Substitutions in an antibody Fv modelled against ribosomal protein bS18

The target was small ribosomal subunit protein bS18 from the Terrabacteria group: MNNKNTNNRKGRGNKKCFFKENKFEYIDYKNVELLSRFVSNSNGKILPTRITGTSAKWQRKLATAIKRSREMGLMPYYTR

The starting Fv had these heavy (HC) and light (LC) chain variable domains: VH: EVQLVESGGGLVQPGGSLRLSCAASGYDIKGYAIHWVRQAPGKGLEWIGGINAKTGLRIFSPKFKGRFTISADTSKNTAYLQMNSLRAEDTAVYYCARAESKAPWAYWGQGTLVTVSS VL: DIQMTQSPSSLSASVGDRVTITCRASSSFILNFPHWYQQKPGKAPKLLIYSNDNLLSGVPSRFSGSRSGTDFTLTISSLQPEDFATYYCQQYTGQLTFGQGTKVEIK

Co-folded model of the target and the binder:
């Protein structure tokens, strides 16, 4: 058994919520740089929790922040 | 043609209040956010805040939160800036501008002068 | 908060000169591409360039924008008499902010 390969491959379950890990209290919808990290470059959809590890609570807050950013004309709507 | 026209400026004493209007024509204000920016004489541009008239969502620079409020009346196609507890340093030309995600703030009003002086 | 530091605060140049104006962001960001405005005395600001390097329709091609790291540059390749104005950068990471402005004067 290859002990080296087992140790080098961290488990897939190490997806931790960015907002929890960094002790966020709120998501600032004016921070387009941050919000854009959670949006697909190709279609503008919010990346799913299985990819980002974002908790359900923070995923809802993130979606709200992105909606508000777009409503204020800060962040584009990505449509095909 | 899209136009924004500010009005309501004038001379006001310190501690006073004033409401500015941003009348939009050529489009429906529910379609785009409107932002307020001011410029003191000889100084640079300073962002105040904005409103989405469709949803009522507002944002403010922390500097102005509490003294200034922003509202809109969609039936009059007009946004408003209410300024309270005015100080001499609030003397400026006040502009409104329409925000867009791809070419933001291509449409500005001509500005309205507010002078706060005893 | 993210600050835009615009330099120089003023410059003097002759017609035909190449002029550069720089906005430096106080922190690194990927998607905060500044917008550039021209303002003449007594007039509202006029959008020239949006999202770093997109020239607004009707703006002369002598205007261009570029980026190197956190430095964003507006260039006027051959200054004309009508380019005498104050120029502002704008970005909106954190808060909507404008640079302090650069006054371009004819020498």
């Amino acid at each position: 058994m290859n002990n080296k390969n087992t140790n080098n491959r961290k488990g897939r379950g190490n997806k931790k919520c960015f907002f929890k890990e960094n002790k966020f209290e709120y998501i600032d919808y004016k921070n387009v740089e941050l919000l854009s990290r959670f949006v697909s470059n190709s279609n503008g959809k919010i990346l799913p929790t299985r990819i980002t590890g974002t908790s359900a609570k923070w995923q809802r807050k993130l979606a709200t922040a992105i909606k508000r950013s777009r409503e204020m004309g800060l962040m584009p709507y990505y449509t095909r | 043609e899209v136009q924004l026209v500010e009005s309501g400026g004038g001379l006001v004493q310190p501690g006073g209040s004033l409401r500015l209007s941003c009348a939009a024509s050529g489009y429906d204000i529910k379609g785009y956010a409107i932002h307020w920016v001011r410029q003191a004489p000889g100084k640079g541009l300073e962002w105040i805040g904005g409103i989405n008239a469709k949803t009522g969502l507002r944002i403010f620079s922390p500097k102005f939160k509490g003294r200034f409020t922003i509202s809109a009346d969609t039936s009059k196609n007009t946004a408003y800036l209410q300024m309270n507890s005015l100080r001499a340093e609030d003397t400026a030309v006040y502009y409104c501008a329409r925000a867009e995600s791809k070419a933001p703030w291509a449409y500005w009003g001509q500005g309205t002068l507010v002078t706060v002086s005893s | 908060d993210i600050q835009m530091t615009q330099s120089p605060s003023s410059l003097s140049a002759s017609v035909g000169d190449r002029v550069t104006i720089t906005c430096r962001a106080s922190s690194s960001f990927i998607l905060n591409f500044p917008h550039w405005y021209q303002q003449k005395p007594g007039k509202a600001p006029k959008l020239l360039i949006y999202s770093n390097d997109n020239l607004l329709s009707g703006v002369p091609s002598r205007f261009s924008g570029s980026r190197s790291g956190t430095d964003f540059t507006l260039t006027i390749s051959s200054l004309q008499p009508e380019d005498f104005a104050t120029y502002y950068c704008q970005q909106y990471t954190g808060q909507l902010t404008f640079g302090q402005g650069t006054k371009v004067e004819i020498k």

The site combined helical residues of the target, including Glu33, Ser36, Arg68, Glu71 and Met72, with loop residues such as Tyr29, Lys30, Leu74 and Pro76. Antibody residues are labelled HC or LC and numbered sequentially along each chain, and unlabelled residues belong to the target. All structures and effects were computed, and none was confirmed by experiment. Each step was compared with the parent sequence, meaning the best design up to that point.

Step 1 changed LC Tyr92, a CDR-L3 residue resting against Leu74, to Asn. The substitution was predicted to be neutral, and the parent sequence was kept. The variant could not be placed reliably, so its contacts were unknown, but the result suggested that the aromatic ring was not essential here.

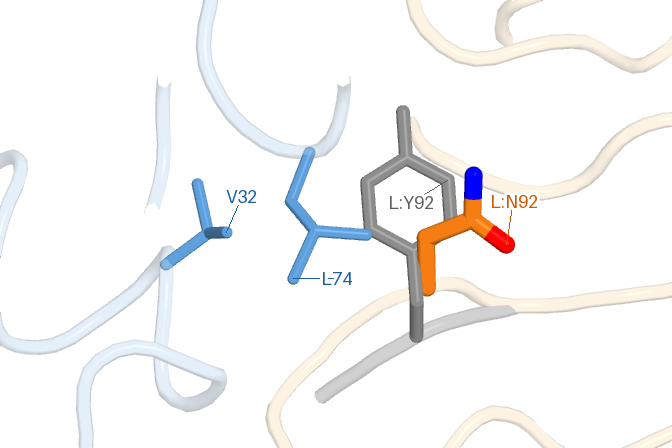
LC Tyr92 to Asn beside target Val32 and Leu74, with the old side chain in gray, the new one in orange and target residues in blue. In every panel, a dashed line is a polar contact in that particular model; a bond that most other predictions lack is treated as absent in the text.

In step 2, LC Thr93 to Gln altered the next loop position, which only grazed Lys30. Predicted affinity was essentially unchanged, and the substitution was dropped. Although the binding geometry was uncertain, this fitted a peripheral position that contributed little.

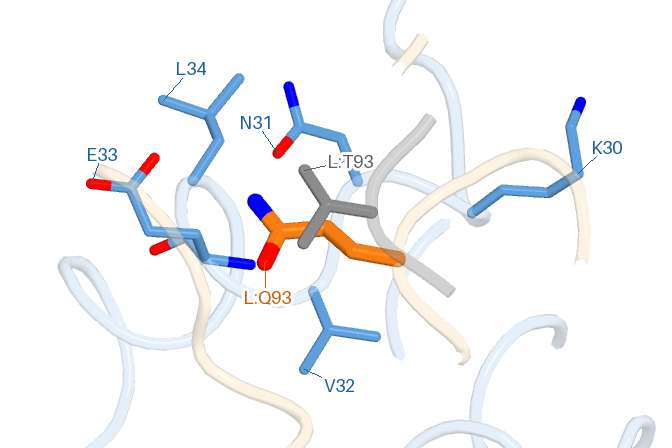
LC Thr93 to Gln, with target residues Lys30 to Leu34.

Step 3 tested HC Ala33 to Glu in CDR-H1, where the alanine methyl lay against Met72. The variant came out behind in the prediction and had no dependable pose. A longer, charged side chain may have been hard to accommodate against the nonpolar methionine.

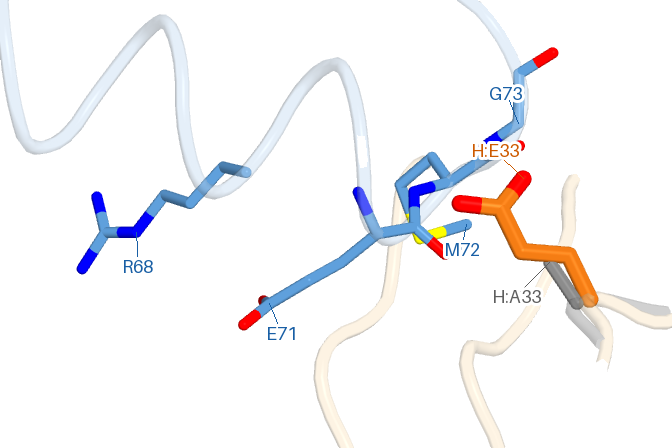
HC Ala33 to Glu, with target Arg68, Glu71, Met72 and Gly73.

Step 4 combined HC Ala33 to Tyr, HC Leu57 to Glu, HC Ser101 to Leu and LC Thr93 to Ser. The original residues contacted, respectively, Met72, both Arg68 and Met72, Pro76, and marginally Lys30. The set was predicted to be deleterious. No reliable complex emerged and no single substitution could be blamed, though added bulk at HC position 33 and added charge at HC position 57 could each have disturbed packing around Met72.

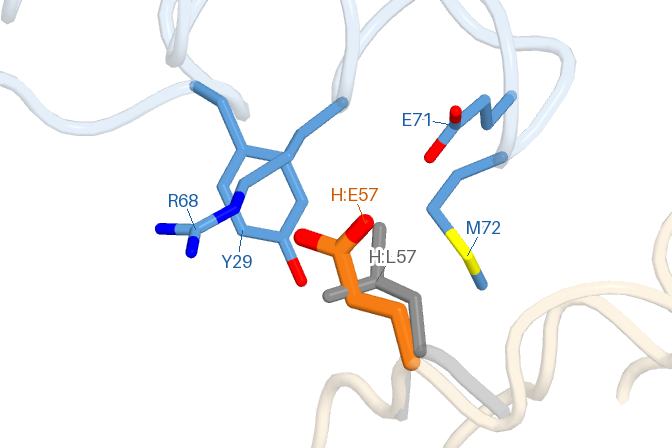
HC Leu57 to Glu, with target Tyr29, Arg68, Glu71 and Met72.

Step 5 replaced LC Tyr92, the neighbor of Leu74, with Ser. By the model, the variant was about as likely to bind as the parent sequence, which was retained. The serine only brushed Val32 and Leu74, again implying that the ring added little in this background.

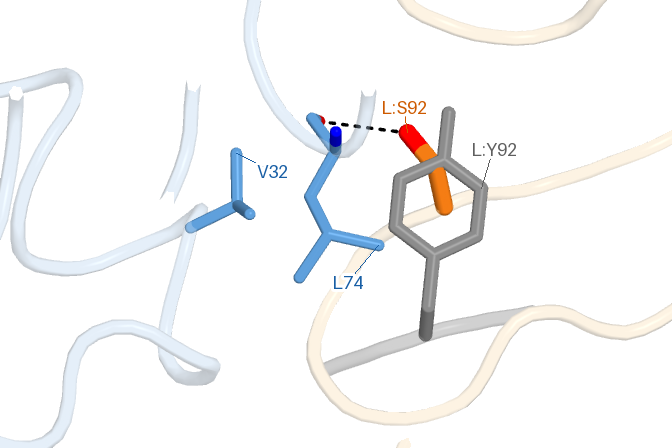
LC Tyr92 to Ser, with target Val32 and Leu74.

Step 6 introduced LC Leu31 to Thr, LC Tyr92 to Leu, LC Gly94 to Gln and LC Leu96 to Trp. LC Leu31 had touched Ser36, LC Tyr92 and LC Leu96 had flanked Leu74, and LC Gly94 had formed a main-chain hydrogen bond with Lys30. Together the substitutions were predicted to diminish binding, and the pose was unresolved. Losing glycine's flexibility or crowding Leu74 with tryptophan were plausible but unseparated causes.

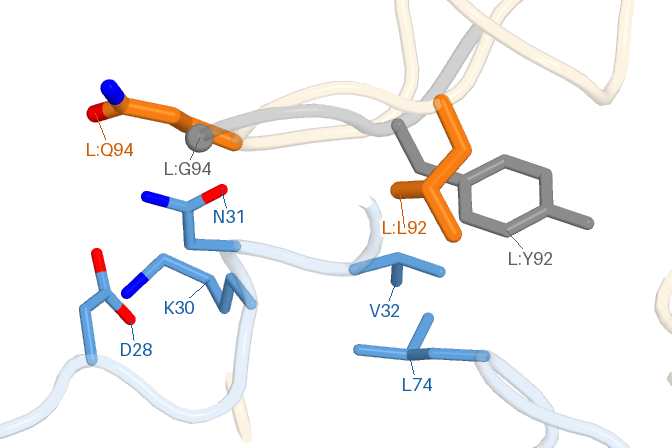
LC Tyr92 to Leu and LC Gly94 to Gln, with target Asp28, Lys30, Asn31, Val32 and Leu74.

Step 7 paired HC Thr55 to Tyr with HC Arg58 to Lys in CDR-H2. The threonine scarcely reached Glu71, while the arginine used its backbone to hydrogen-bond to Tyr29. The pair was predicted to be beneficial and became the parent sequence. HC Tyr55 lay against Arg68 and Glu71 and hydrogen-bonded to the latter, and HC Lys58 preserved the backbone bond. The pose also shifted, with LC Tyr92 gaining a hydrogen bond to the Lys30 backbone and LC Gly94 losing its own. Tyrosine can cover the aliphatic parts of charged side chains while offering a hydroxyl, which may explain the gain, but neither substitution was tested alone.

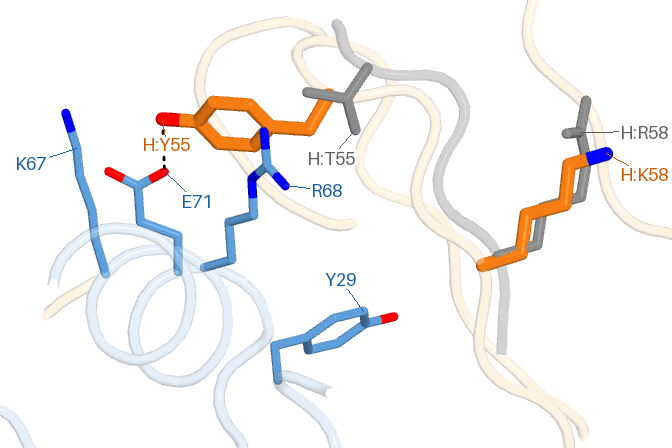
HC Thr55 to Tyr and HC Arg58 to Lys, with target Tyr29, Lys67, Arg68 and Glu71.

Step 8 comprised HC Ile59 to Phe and LC Asp53 to Tyr. The isoleucine sat among Lys30, Met72 and Leu74, whereas the CDR-L2 aspartate made only glancing contact with Arg80. Predicted affinity was lower, and the variant was not placed with confidence. A rigid ring may have fitted the isoleucine's niche poorly, although the LC substitution could also have contributed.

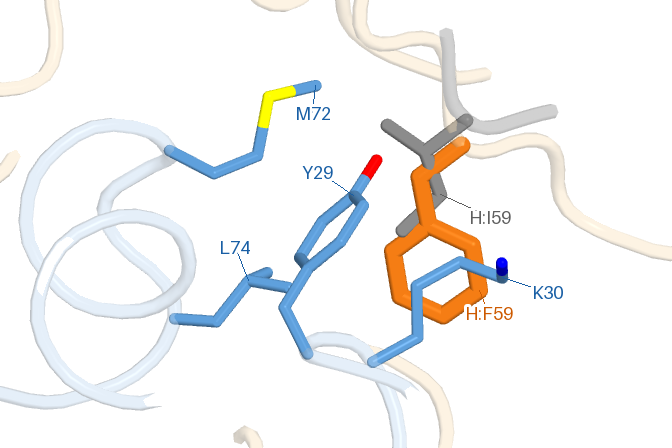
HC Ile59 to Phe, with target Tyr29, Lys30, Met72 and Leu74.

Step 9 repeated LC Tyr92 to Asn, with the tyrosine now contacting Val32 and Leu74 and hydrogen-bonding to the Lys30 backbone. The variant was less likely to bind, by the model, and was discarded. The asparagine stayed against Leu74 and bonded to the Gly73 backbone, while LC Thr93 took up contact with Val32. These apparently did not compensate for a tyrosine that had become more engaged since step 1.

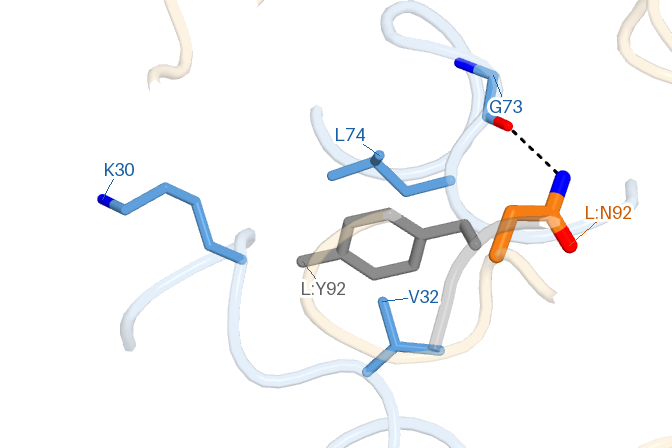
LC Tyr92 to Asn, with target Lys30, Val32, Gly73 and Leu74.

In step 10, HC Ile59 to Leu exchanged the residue among Lys30, Met72 and Leu74 for its isomer. This was predicted to be deleterious, and no trustworthy pose was obtained. Because size and hydrophobicity were conserved, the beta-branched shape of isoleucine probably mattered, an interpretation consistent with step 8.

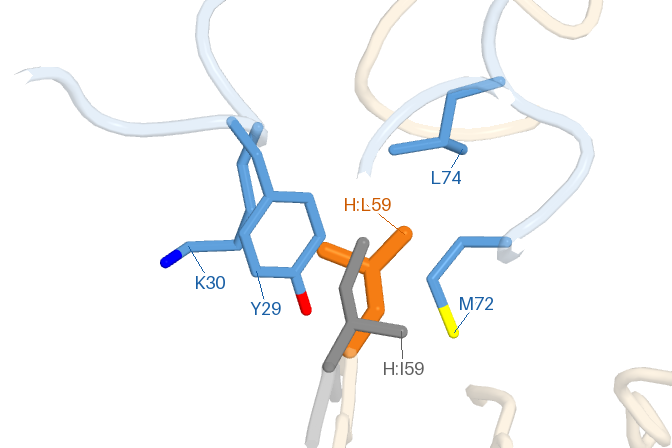
HC Ile59 to Leu, with target Tyr29, Lys30, Met72 and Leu74.

Step 11 made the substitution HC Asn52 to Leu at a CDR-H2 position then touching Met72. It was predicted to boost binding and was carried forward. The leucine contacted both Glu71 and Met72, and a nonpolar side chain likely suited the methionine better than an amide did. Elsewhere, LC Tyr92 gained contact with Pro76 while losing Val32 and its bond to Lys30.

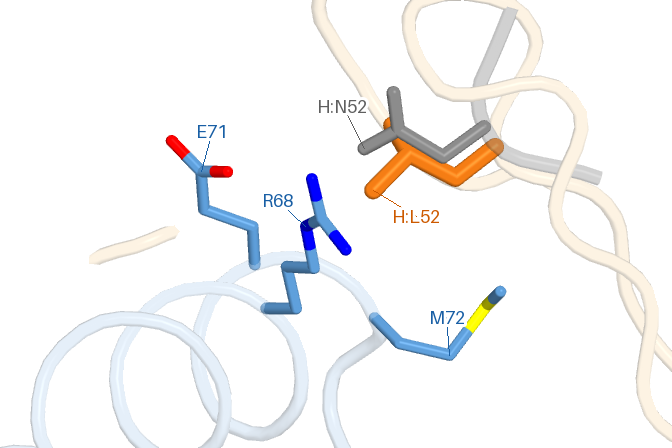
HC Asn52 to Leu, with target Arg68, Glu71 and Met72.

Step 12 examined LC Asp53 to Asn, removing a negative charge at the fringe of Arg80. The predicted effect was neutral, so the aspartate stayed. The asparagine made no persistent target contact, suggesting that any attraction to Arg80 had been minor.

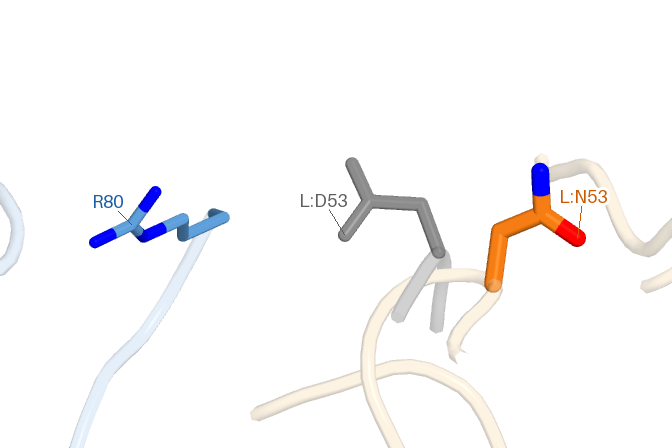
LC Asp53 to Asn, with target Arg80.

Step 13 changed LC Phe33, a CDR-L1 residue in slight contact with Pro76, to Val. The variant came out level in the prediction and was not adopted. The valine had no lasting target contact, while LC Leu31 gained one with Thr79. The ring thus seemed dispensable.

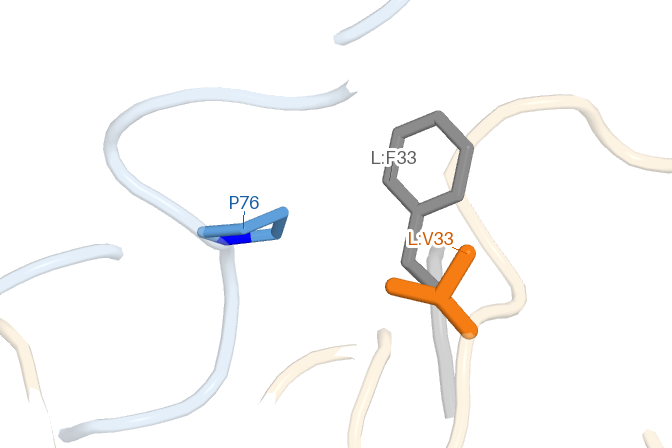
LC Phe33 to Val, with target Pro76.

Step 14 combined HC Ser101 to Lys and HC Lys102 to Tyr in CDR-H3 with LC Phe33 to Val and LC Tyr92 to Asn. HC Ser101 had touched Tyr77, HC Lys102 had no regular partner, LC Phe33 had skimmed Pro76, and LC Tyr92 had lain along Leu74, Met75 and Pro76. The combination came out ahead in the prediction and became the parent sequence. HC Lys101 rested against Tyr77 and LC Asn92 hydrogen-bonded to the Gly73 backbone, while HC Tyr102 and LC Val33 made no consistent target contact. Lysine's long side chain can suit an aromatic neighbor, but the contacts did not identify the source of the gain. Alone, LC Val33 had been neutral and LC Asn92 neutral or deleterious in earlier backgrounds, so context probably mattered.

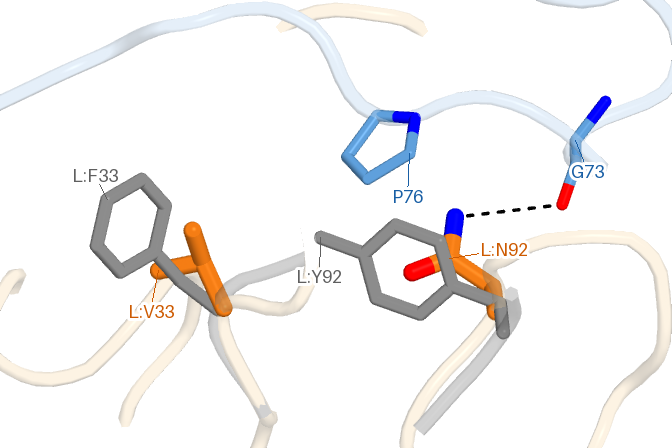
LC Tyr92 to Asn and LC Phe33 to Val, with target Gly73 and Pro76.

Step 15 tested HC Gly50 to Tyr in CDR-H2, where the glycine just reached Met72. Predicted affinity was far lower, and the model gave no reliable arrangement. The absence of a side chain probably left room for Met72 or neighboring antibody residues, which a ring would have crowded.

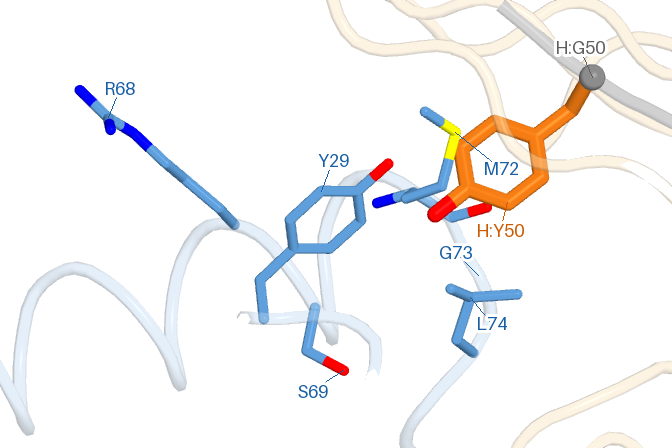
HC Gly50 to Tyr, with target Tyr29, Arg68, Ser69, Met72, Gly73 and Leu74.

Step 16 brought together HC Gly50 to Ser, HC Leu57 to Phe, LC Thr93 to Glu and LC Gly94 to Asp. HC Gly50 bordered Met72, HC Leu57 lay against Tyr29 and Arg68, LC Thr93 lightly touched Val32 and Leu74, and LC Gly94 shared a main-chain hydrogen bond with Leu74. The set was predicted to be strongly deleterious, with no dependable pose. Replacing closely placed glycines or putting acidic groups near Leu74 could have been responsible, but the effects could not be separated.

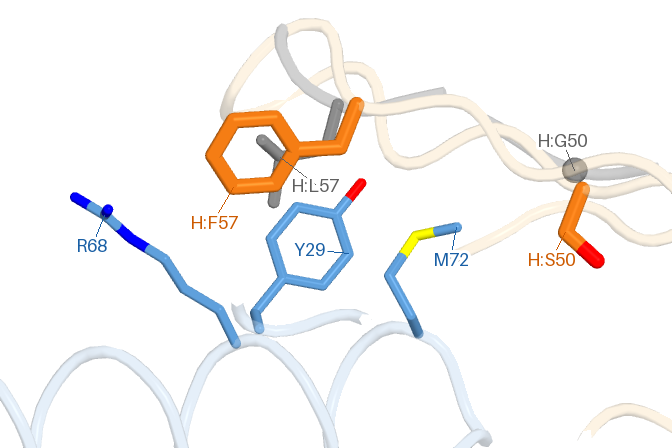
HC Leu57 to Phe and HC Gly50 to Ser, with target Tyr29, Arg68 and Met72.

The best design was the product of step 14, carrying HC Leu52, Tyr55, Lys58, Lys101 and Tyr102 with LC Val33 and Asn92. It came out far ahead of the starting Fv in the prediction, with a moderately confident interface, and had this sequence: VH: EVQLVESGGGLVQPGGSLRLSCAASGYDIKGYAIHWVRQAPGKGLEWIGGILAKYGLKIFSPKFKGRFTISADTSKNTAYLQMNSLRAEDTAVYYCARAEKYAPWAYWGQGTLVTVSS VL: DIQMTQSPSSLSASVGDRVTITCRASSSFILNVPHWYQQKPGKAPKLLIYSNDNLLSGVPSRFSGSRSGTDFTLTISSLQPEDFATYYCQQNTGQLTFGQGTKVEIK

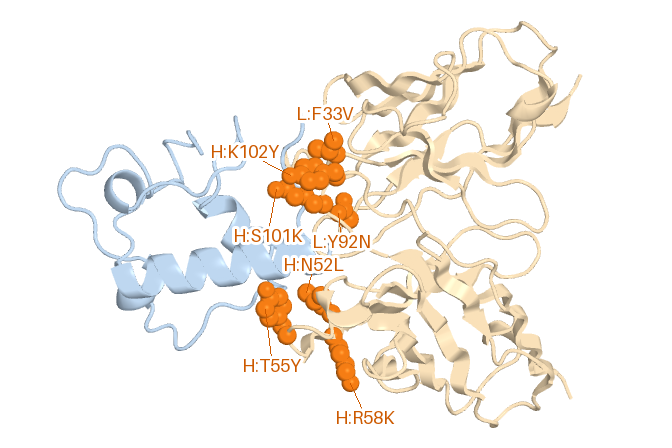
The whole final complex, with the target in pale blue, the Fv in pale orange and side chains differing from the start as orange spheres.

Overall, the predictions favored a close, largely nonpolar fit around Met72 and Leu74, with small HC Ala33 and HC Gly50, aliphatic HC Leu52 and beta-branched HC Ile59. Around this core, the favored design covered Arg68 with HC Tyr55 and HC Leu57, and met Glu71 with a hydrogen bond from HC Tyr55 and a salt bridge from HC Lys54. HC His35, LC Asn92 and LC Gly94 hydrogen-bonded to the backbone of Met72, Gly73 and Leu74, respectively, and the HC Lys58 backbone bonded to Tyr29. At the rim, HC Lys101 met Tyr77, and hydrophobic LC Phe29 and LC Leu31 lay by Ser36. Individual substitutions at LC positions 33, 53 and 93 made little predicted difference, and the preference at LC position 92 depended on the background. The predictions disfavored charge at HC position 33, bulk at HC position 50 and reshaping HC Ile59, and, on the weaker evidence of combined substitutions, replacing HC Leu57 or LC Gly94.